Scientist: The target is a DUF6385 domain-containing protein from Fonticella tunisiensis: MMAFVTFKEKTFNIDTTDDSYTTPAINTSKMKDGTFFVTNLSLLTDLNVKIQASADGITWVDDYSDLAPKAVAGPPVVYNPIAIAPLYFAKYYRLSLESDPPTEVKAAVKFVYQVF

The starting binder is a nanobody: QVQLVESGGGSVQAGGSLRLSCAASGYTPGILATAWFRQAPGKGDERVAVIATKSGKTNYADSVKGRFTISQDNAKNTVYLQMNSLKPEDTALYYCASESRITPTETEINWGQGTQVTVSS

Structure prediction before any mutation:
């Protein structure tokens, strides 16, 4: 039998007045594999990006983290998206974003994942 | 809506110091961060330092850590770059940029015209 694997996507367009942002929890109970694609839209500040994992959607632990570098001014503006994937299996994931230095979070996030 | 004017550039011998100023006018309460960039001939732009206006927290390019210090005087709407232990490799056009919140859904970037720094051997 070949398992049917479909792709799912969640998109978060983030433009906050806060120096941090955490996405809503993503239910990944049927997930095979998934990747966050993070584009930092700031020209001046970097983003610290942290995957958080949860068994129950309530208690969260830190998973893999990385830096999403600022964009490069143009014309045209050049974005430097990163791809980051969880290290641990979990029923729920979310992404925590913090501007560095702390100003405001401005980012586009797409989580692409396979489900059974 | 924000205008930025740099000053303090010039020529100095290696090992010397310079202090650059970036004076902001216009709608300055919306400024979130100010950064110094440099552009040397034949090289891409480099963000040298950045300061977040509200917190005062900073970050630096590895090439200048320990030698350059970004600071601000918010009463004067001015951001400074203190450059110590200058090297010939620091020769560049230095310019500042600010990111400002103009509406709940819009930010903008404003650029200065730059000030030349030349470091001789």
């Amino acid at each position: 039998m070949m398992a049917f694997v479909t792709f799912k996507e969640k998109t978060f367009n983030i433009d906050t007045t806060d120096d941090s942002y955490t996405t809503p929890a993503i239910n990944t109970s049927k997930m095979k594999d998934g990747t966050f694609f993070v584009t930092n839209l700031s020209l001046l500040t970097d983003l610290n990006v942290k995957i958080q994992a949860s068994a129950d959607g309530i208690t969260w632990v830190d998973d893999y983290s990385d830096l999403a570098p600022k964009a490069v001014a143009g014309p045209p503006v050049v974005y430097n998206p990163i791809a980051i994937a969880p290290l641990y299996f979990a029923k729920y994931y979310r992404l925590s974003l913090e501007s560095d230095p702390p100003t405001e979070v401005k980012a586009a996030v797409k989580f692409v994942y396979q489900v059974f | 809506q924000v205008q930025l004017v740099e000053s303090g550039g010039g020529s100095v011998q290696a090992g010397g110091s310079l202090r650059l100023s970036c004076a902001a006018s216009g709608y300055t309460p919306g400024i979130l961060a100010t950064a110094w960039f440099r552009q040397a001939p034949g090289k891409g732009d480099e963000r040298v330092a950045v300061i977040a206006t509200k917190s005062g927290k900073t970050n630096y390019a590895d090439s200048v850590k320990g030698r350059f210090t970004i600071s601000q005087d918010n009463a004067k709407n001015t951001v400074y770059l203190q450059m110590n232990s200058l090297k010939p490799e620091d020769t560049a056009l230095y310019y500042c940029a600010s990111e400002s919140r103009i509406t709940p859904t819009e930010t903008e970037i404003n650029w200065g015209q730059g000030t030349q720094v030349t470091v001789s051997s």

Numbering each chain sequentially, how does the nanobody sit?

Colleague: Its CDR2 lies against the target's Pro101–Pro102 loop, and Leu32 in CDR1 touches target Glu104. CDR3 reaches the target's Ser42–Leu44 stretch, Asp15, Glu104 and Lys106. The framework joins in, with Phe37 against target Leu44 and Arg47 salt-bridged to target Asp46. All structures and binding effects here come from evaluating computer-built interfaces, not from measurement.

Scientist: What does Lys57→Arg/Arg101→Phe do to the nanobody?

Colleague: It is predicted to bind far worse, with no reliable pose. Lys57 in CDR2 rests on target Pro102, while Arg101 in CDR3 forms salt bridges with target Asp15 and Glu104. Phenylalanine cannot pair with those acids, a likely cause, though the swaps aren't separated.

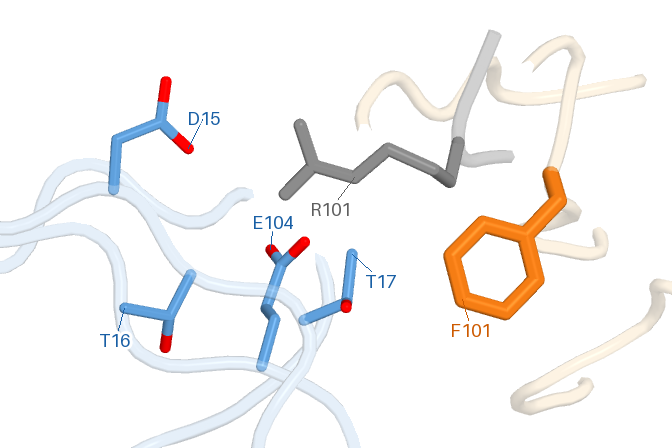
Arg101→Phe near target Asp15, Thr16 and Glu104, with the old side chain gray, the new one orange and target residues blue. Dashes in these pictures mark polar contacts in a single prediction; the text counts only contacts that most of the models share.

Scientist: And Thr58→Pro, in CDR2?

Colleague: Predicted binding is about the same, so the starting design stays. Threonine only grazes target Pro101, and proline makes no consistent contact, so there seems little to lose.

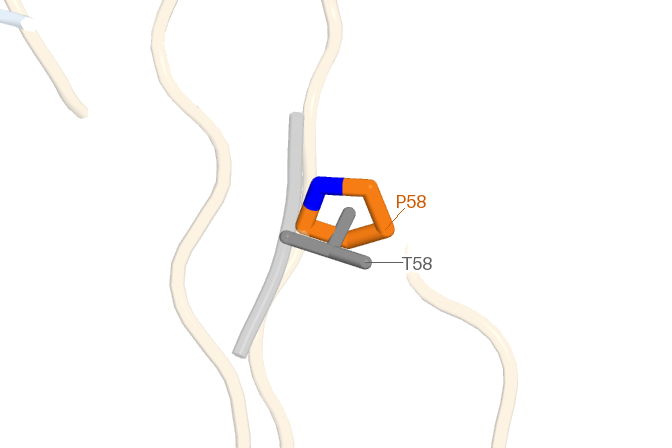
Thr58→Pro, with no target residue close enough to draw.

Scientist: What about Glu99→Val in CDR3?

Colleague: That variant is predicted to bind much worse, and its placement is uncertain. Glu99 hydrogen-bonds to target Ser42 and lies against Leu44. Valine is shorter and nonpolar, so it presumably sacrifices both reach and polar contact.

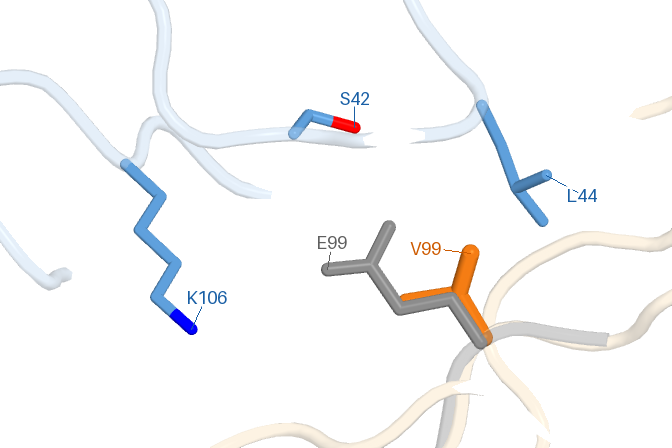
Glu99→Val overlaid on the earlier pose, near target Ser42, Leu44 and Lys106.

Scientist: How does Thr58→Leu fare?

Colleague: Far worse in predicted binding, with no dependable pose. Threonine's marginal contact with target Pro101 doesn't explain so large a drop.

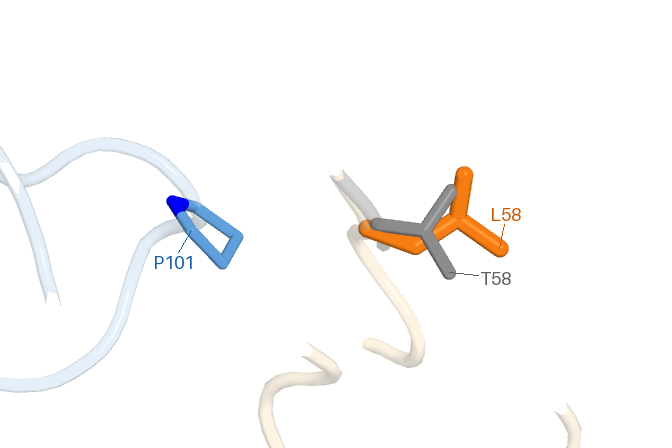
Thr58→Leu overlaid on the earlier pose, near target Pro101.

Scientist: And Leu32→Tyr/Ser98→Trp?

Colleague: The pair is predicted to bind far worse and finds no convincing position. Leu32 touches target Glu104, and Ser98 in CDR3 just brushes target Leu44. Both swaps add bulk, so crowding is plausible, but either could be responsible.

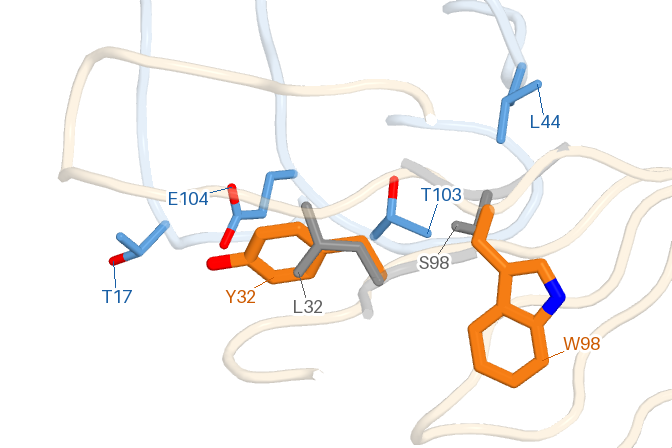
Leu32→Tyr/Ser98→Trp overlaid on the earlier pose, near target Leu44, Thr103 and Glu104.

Scientist: What happens with Ile109→Arg in CDR3?

Colleague: It is predicted to bind worse. Isoleucine sits against target Leu43 and Leu44. Arginine keeps Leu43 and hydrogen-bonds to the backbone of target Leu41, but loses Leu44 and puts positive charge near target Lys106. Repulsion and poorer hydrophobic packing probably outweigh the new bond.

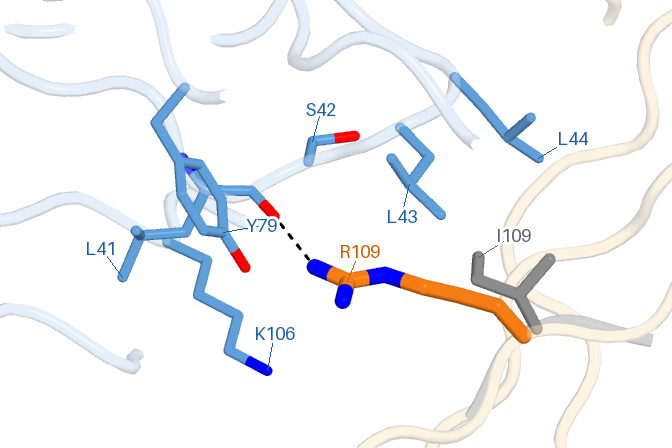
Ile109→Arg near target Leu41, Leu43, Leu44 and Lys106.

Scientist: What about Thr58→Trp?

Colleague: This one is predicted to bind better and becomes the best design so far. Tryptophan skims target Pro101 just as threonine does, so the contacts don't account for the gain. Nor is there a simple size rule, given leucine's result.

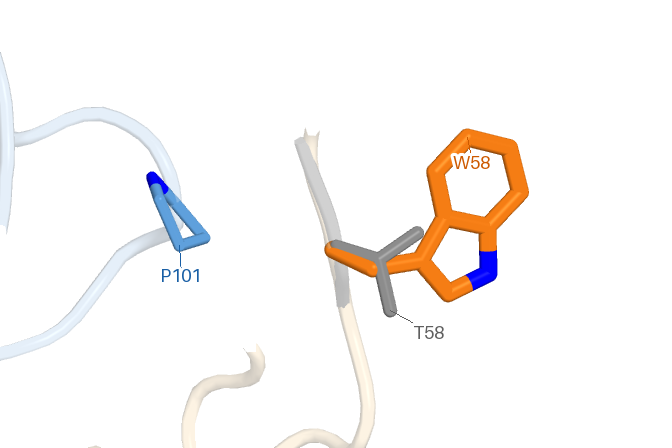
Thr58→Trp near target Pro101.

Scientist: With Trp58 carried forward, what does Ala33→Met/Glu99→Trp do?

Colleague: The prediction is much worse binding, without a settled pose. Ala33 in CDR1 lies at the edge of contact with target Leu44 and Thr103, and Glu99 rests on Leu44. Larger side chains may not fit here, and glutamate's polar tip is lost again, but neither swap can be singled out.

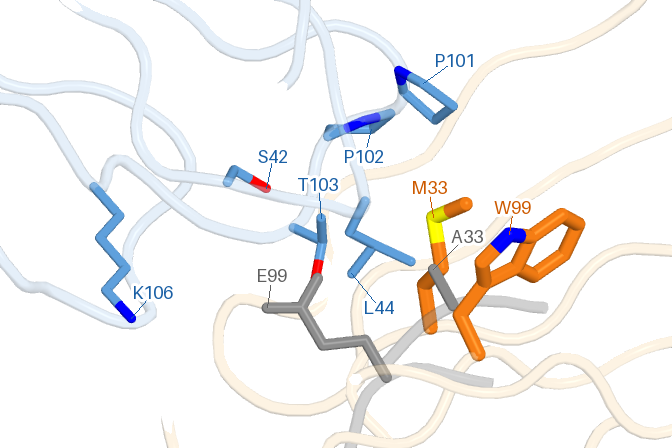
Ala33→Met/Glu99→Trp near target Ser42, Leu44 and Thr103.

Scientist: And Ala52→Ser/Ile109→Val?

Colleague: Together they are predicted to bind better, making this the best design so far. Ser52 in CDR2 keeps alanine's contact with target Pro101 and adds a hydrogen bond to the backbone of Pro102. Val109 touches target Leu43 and Leu44, where isoleucine in the preceding design reaches only Leu43. The nanobody's Ala35 also meets Leu44, while its Phe37 and Glu99 lose that contact. Either swap could supply the gain.

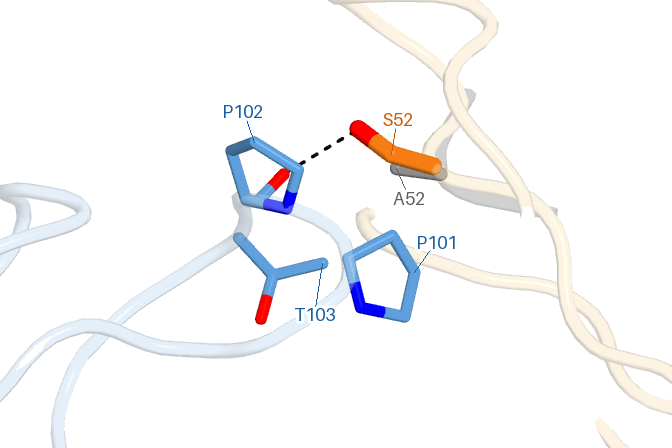
Ala52→Ser near target Pro101, Pro102 and Thr103.

Scientist: Keeping both, how does Arg101→Gln compare?

Colleague: It is predicted to bind far worse, with no trustworthy pose. Glutamine can hydrogen-bond, but it is shorter and neutral, so it cannot form arginine's salt bridges with target Asp15 and Glu104. Polarity alone appears insufficient.

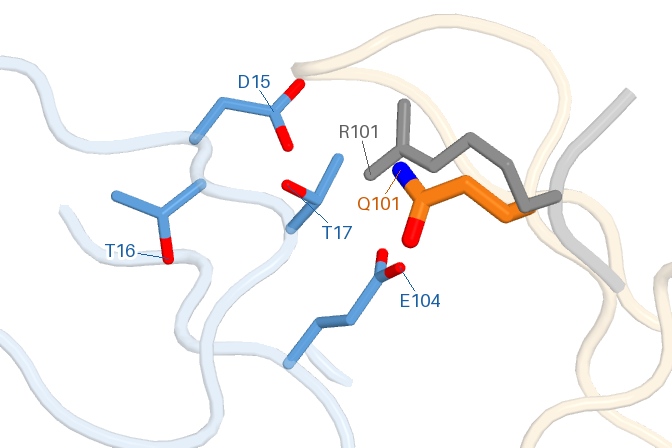
Arg101→Gln overlaid on the earlier pose, near target Asp15, Thr16 and Glu104.

Scientist: What about Val50→Trp in CDR2?

Colleague: Much worse binding is predicted, and the pose is unresolved. Valine fits against target Pro101. Tryptophan's large double ring probably needs more room than that spot offers.

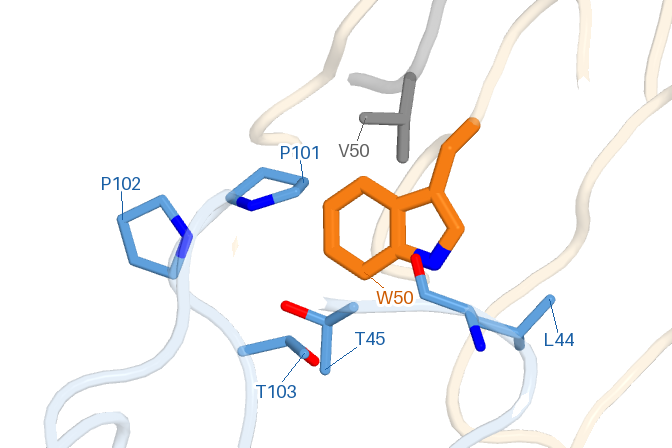
Val50→Trp near target Leu44, Thr45 and Pro101.

Scientist: And Arg101→Leu?

Colleague: This variant is also predicted to bind far worse and lacks a reliable placement. Leucine offers no charge to target Asp15 and Glu104. Aromatic, polar and aliphatic replacements all accompany large losses, which suggests that arginine's positive charge and reach matter.

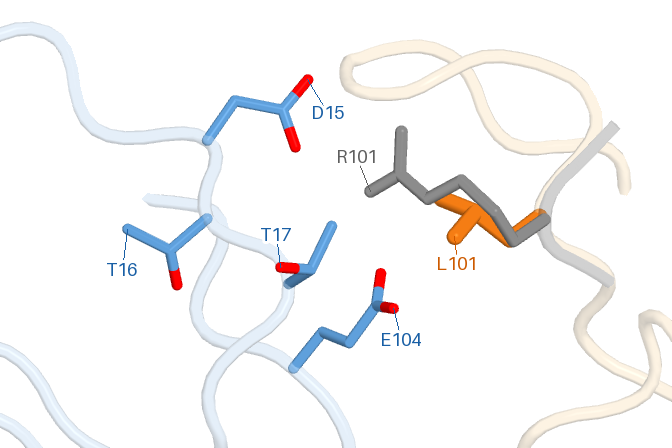
Arg101→Leu overlaid on the earlier pose, near target Asp15, Thr16 and Glu104.

Scientist: What does Leu32→Ile/Ser52→Ala give?

Colleague: Essentially unchanged predicted binding, so the best design so far stands. Isoleucine touches target Glu104 as leucine does. Alanine stays on target Pro101 but gives up the bond to Pro102. Target Leu44 trades the nanobody's Ala35 and Val109 for Phe37 and Glu99, and Arg101 regains a hydrogen bond to the backbone of target Thr16. These shifts may cancel, and serine's bond seems dispensable in this setting.

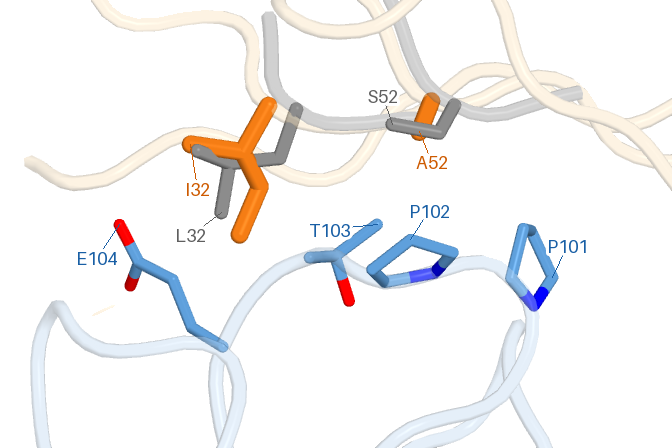
Ser52→Ala/Leu32→Ile near target Pro101, Pro102 and Glu104.

Scientist: And Leu32→Gly/Ser55→Arg?

Colleague: That combination is predicted to bind much worse, with no clear pose. Glycine removes the side chain lying on target Glu104 and may loosen CDR1. Arginine puts a long, charged group in CDR2 where serine only brushes target Pro102. Either could do the damage.

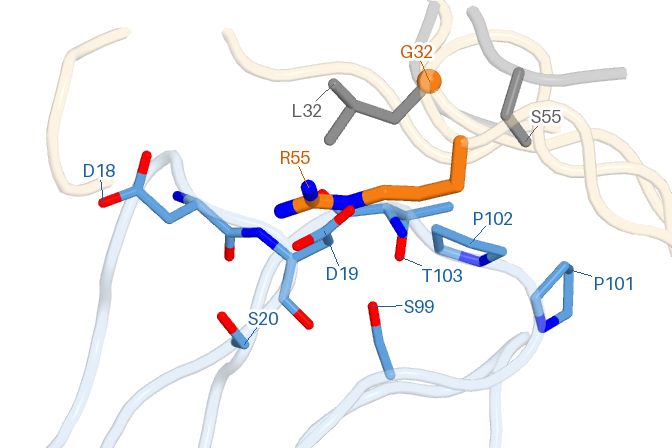
Ser55→Arg/Leu32→Gly overlaid on the earlier pose, near target Asp19, Pro102 and Thr103.

Scientist: What about Leu32→Tyr by itself?

Colleague: It is predicted to bind better and takes over as the best design so far. Tyrosine keeps the contact with target Glu104 and adds packing and a backbone hydrogen bond with Thr103. The nanobody's Ser52 now bonds to Thr103 too, and its Lys54 touches target Glu104 and bonds to the backbone of Thr17, although Val109 loses target Leu44. The broad ring may help seat CDR1 and CDR2 together. This casts suspicion on Trp98 in the earlier pairing, though the surrounding sequence differs.

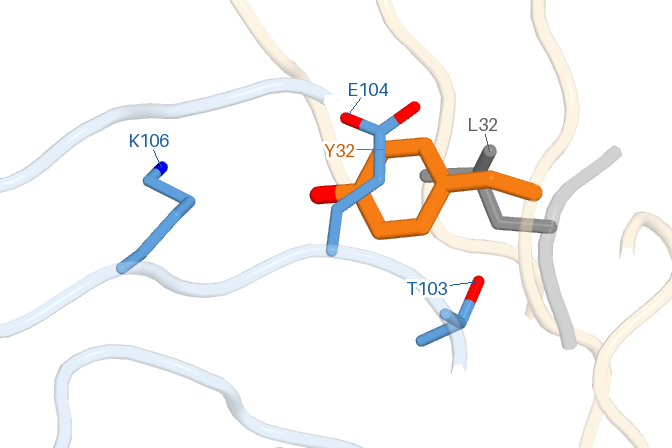
Leu32→Tyr near target Thr103, Glu104 and Lys106.

Scientist: With Tyr32 in place, how does Ser55→Tyr fare?

Colleague: Worse binding is predicted, so serine stays. In this design Ser55 touches target Pro102 and hydrogen-bonds to its backbone. Tyrosine spreads across target Asp19, Pro102 and Thr103 but loses that bond. The nanobody also loses Ser52's bond to Thr103 and Lys54's packing on Glu104, suggesting that the ring disturbs CDR2's fit.

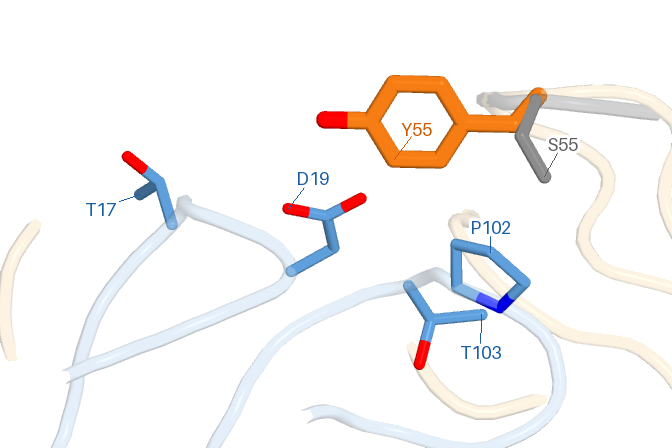
Ser55→Tyr near target Asp19, Pro102 and Thr103.

Scientist: Which design is best overall?

Colleague: The one carrying Leu32→Tyr/Ala52→Ser/Thr58→Trp/Ile109→Val. It has a confidently modelled interface and is predicted to bind far better than the start. Its sequence is: QVQLVESGGGSVQAGGSLRLSCAASGYTPGIYATAWFRQAPGKGDERVAVISTKSGKWNYADSVKGRFTISQDNAKNTVYLQMNSLKPEDTALYYCASESRITPTETEVNWGQGTQVTVSS

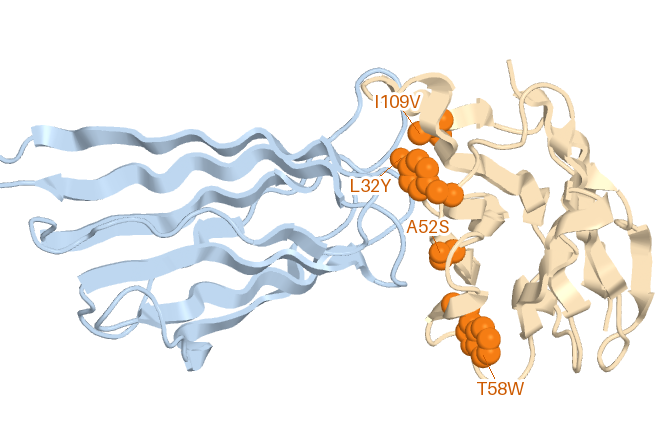
The final complex, with the target pale blue, the nanobody pale orange and side chains that differ from the start as orange spheres.

Scientist: So what does this target want from a binder?

Colleague: The predictions favor arginine at nanobody position 101, paired with target Asp15 and Glu104, and glutamate at 99, beside target Ser42 and Leu44. Along the target's Pro101–Glu104 loop, they favor tyrosine at 32 and compact side chains in CDR2: valine at 50, serine or alanine at 52, and serine at 55. Position 109 suits a modest hydrophobic residue against target Leu43. Tryptophan is favored at 58, for reasons the contacts don't reveal.

The nanobody's Phe37, Arg47, Asn59, Thr107 and Trp111 also make contacts in the final model, with target Leu44, Asp46, Asp100, Lys106 and Ala73 respectively, but no variant tests them.

The predictions argue against neutral residues at 101, hydrophobic ones at 99, leucine at 58, large rings at 50 or 55, and positive charge at 109 beside target Lys106. Added bulk at 33 or 98 is suspect too, though that evidence comes only from paired swaps.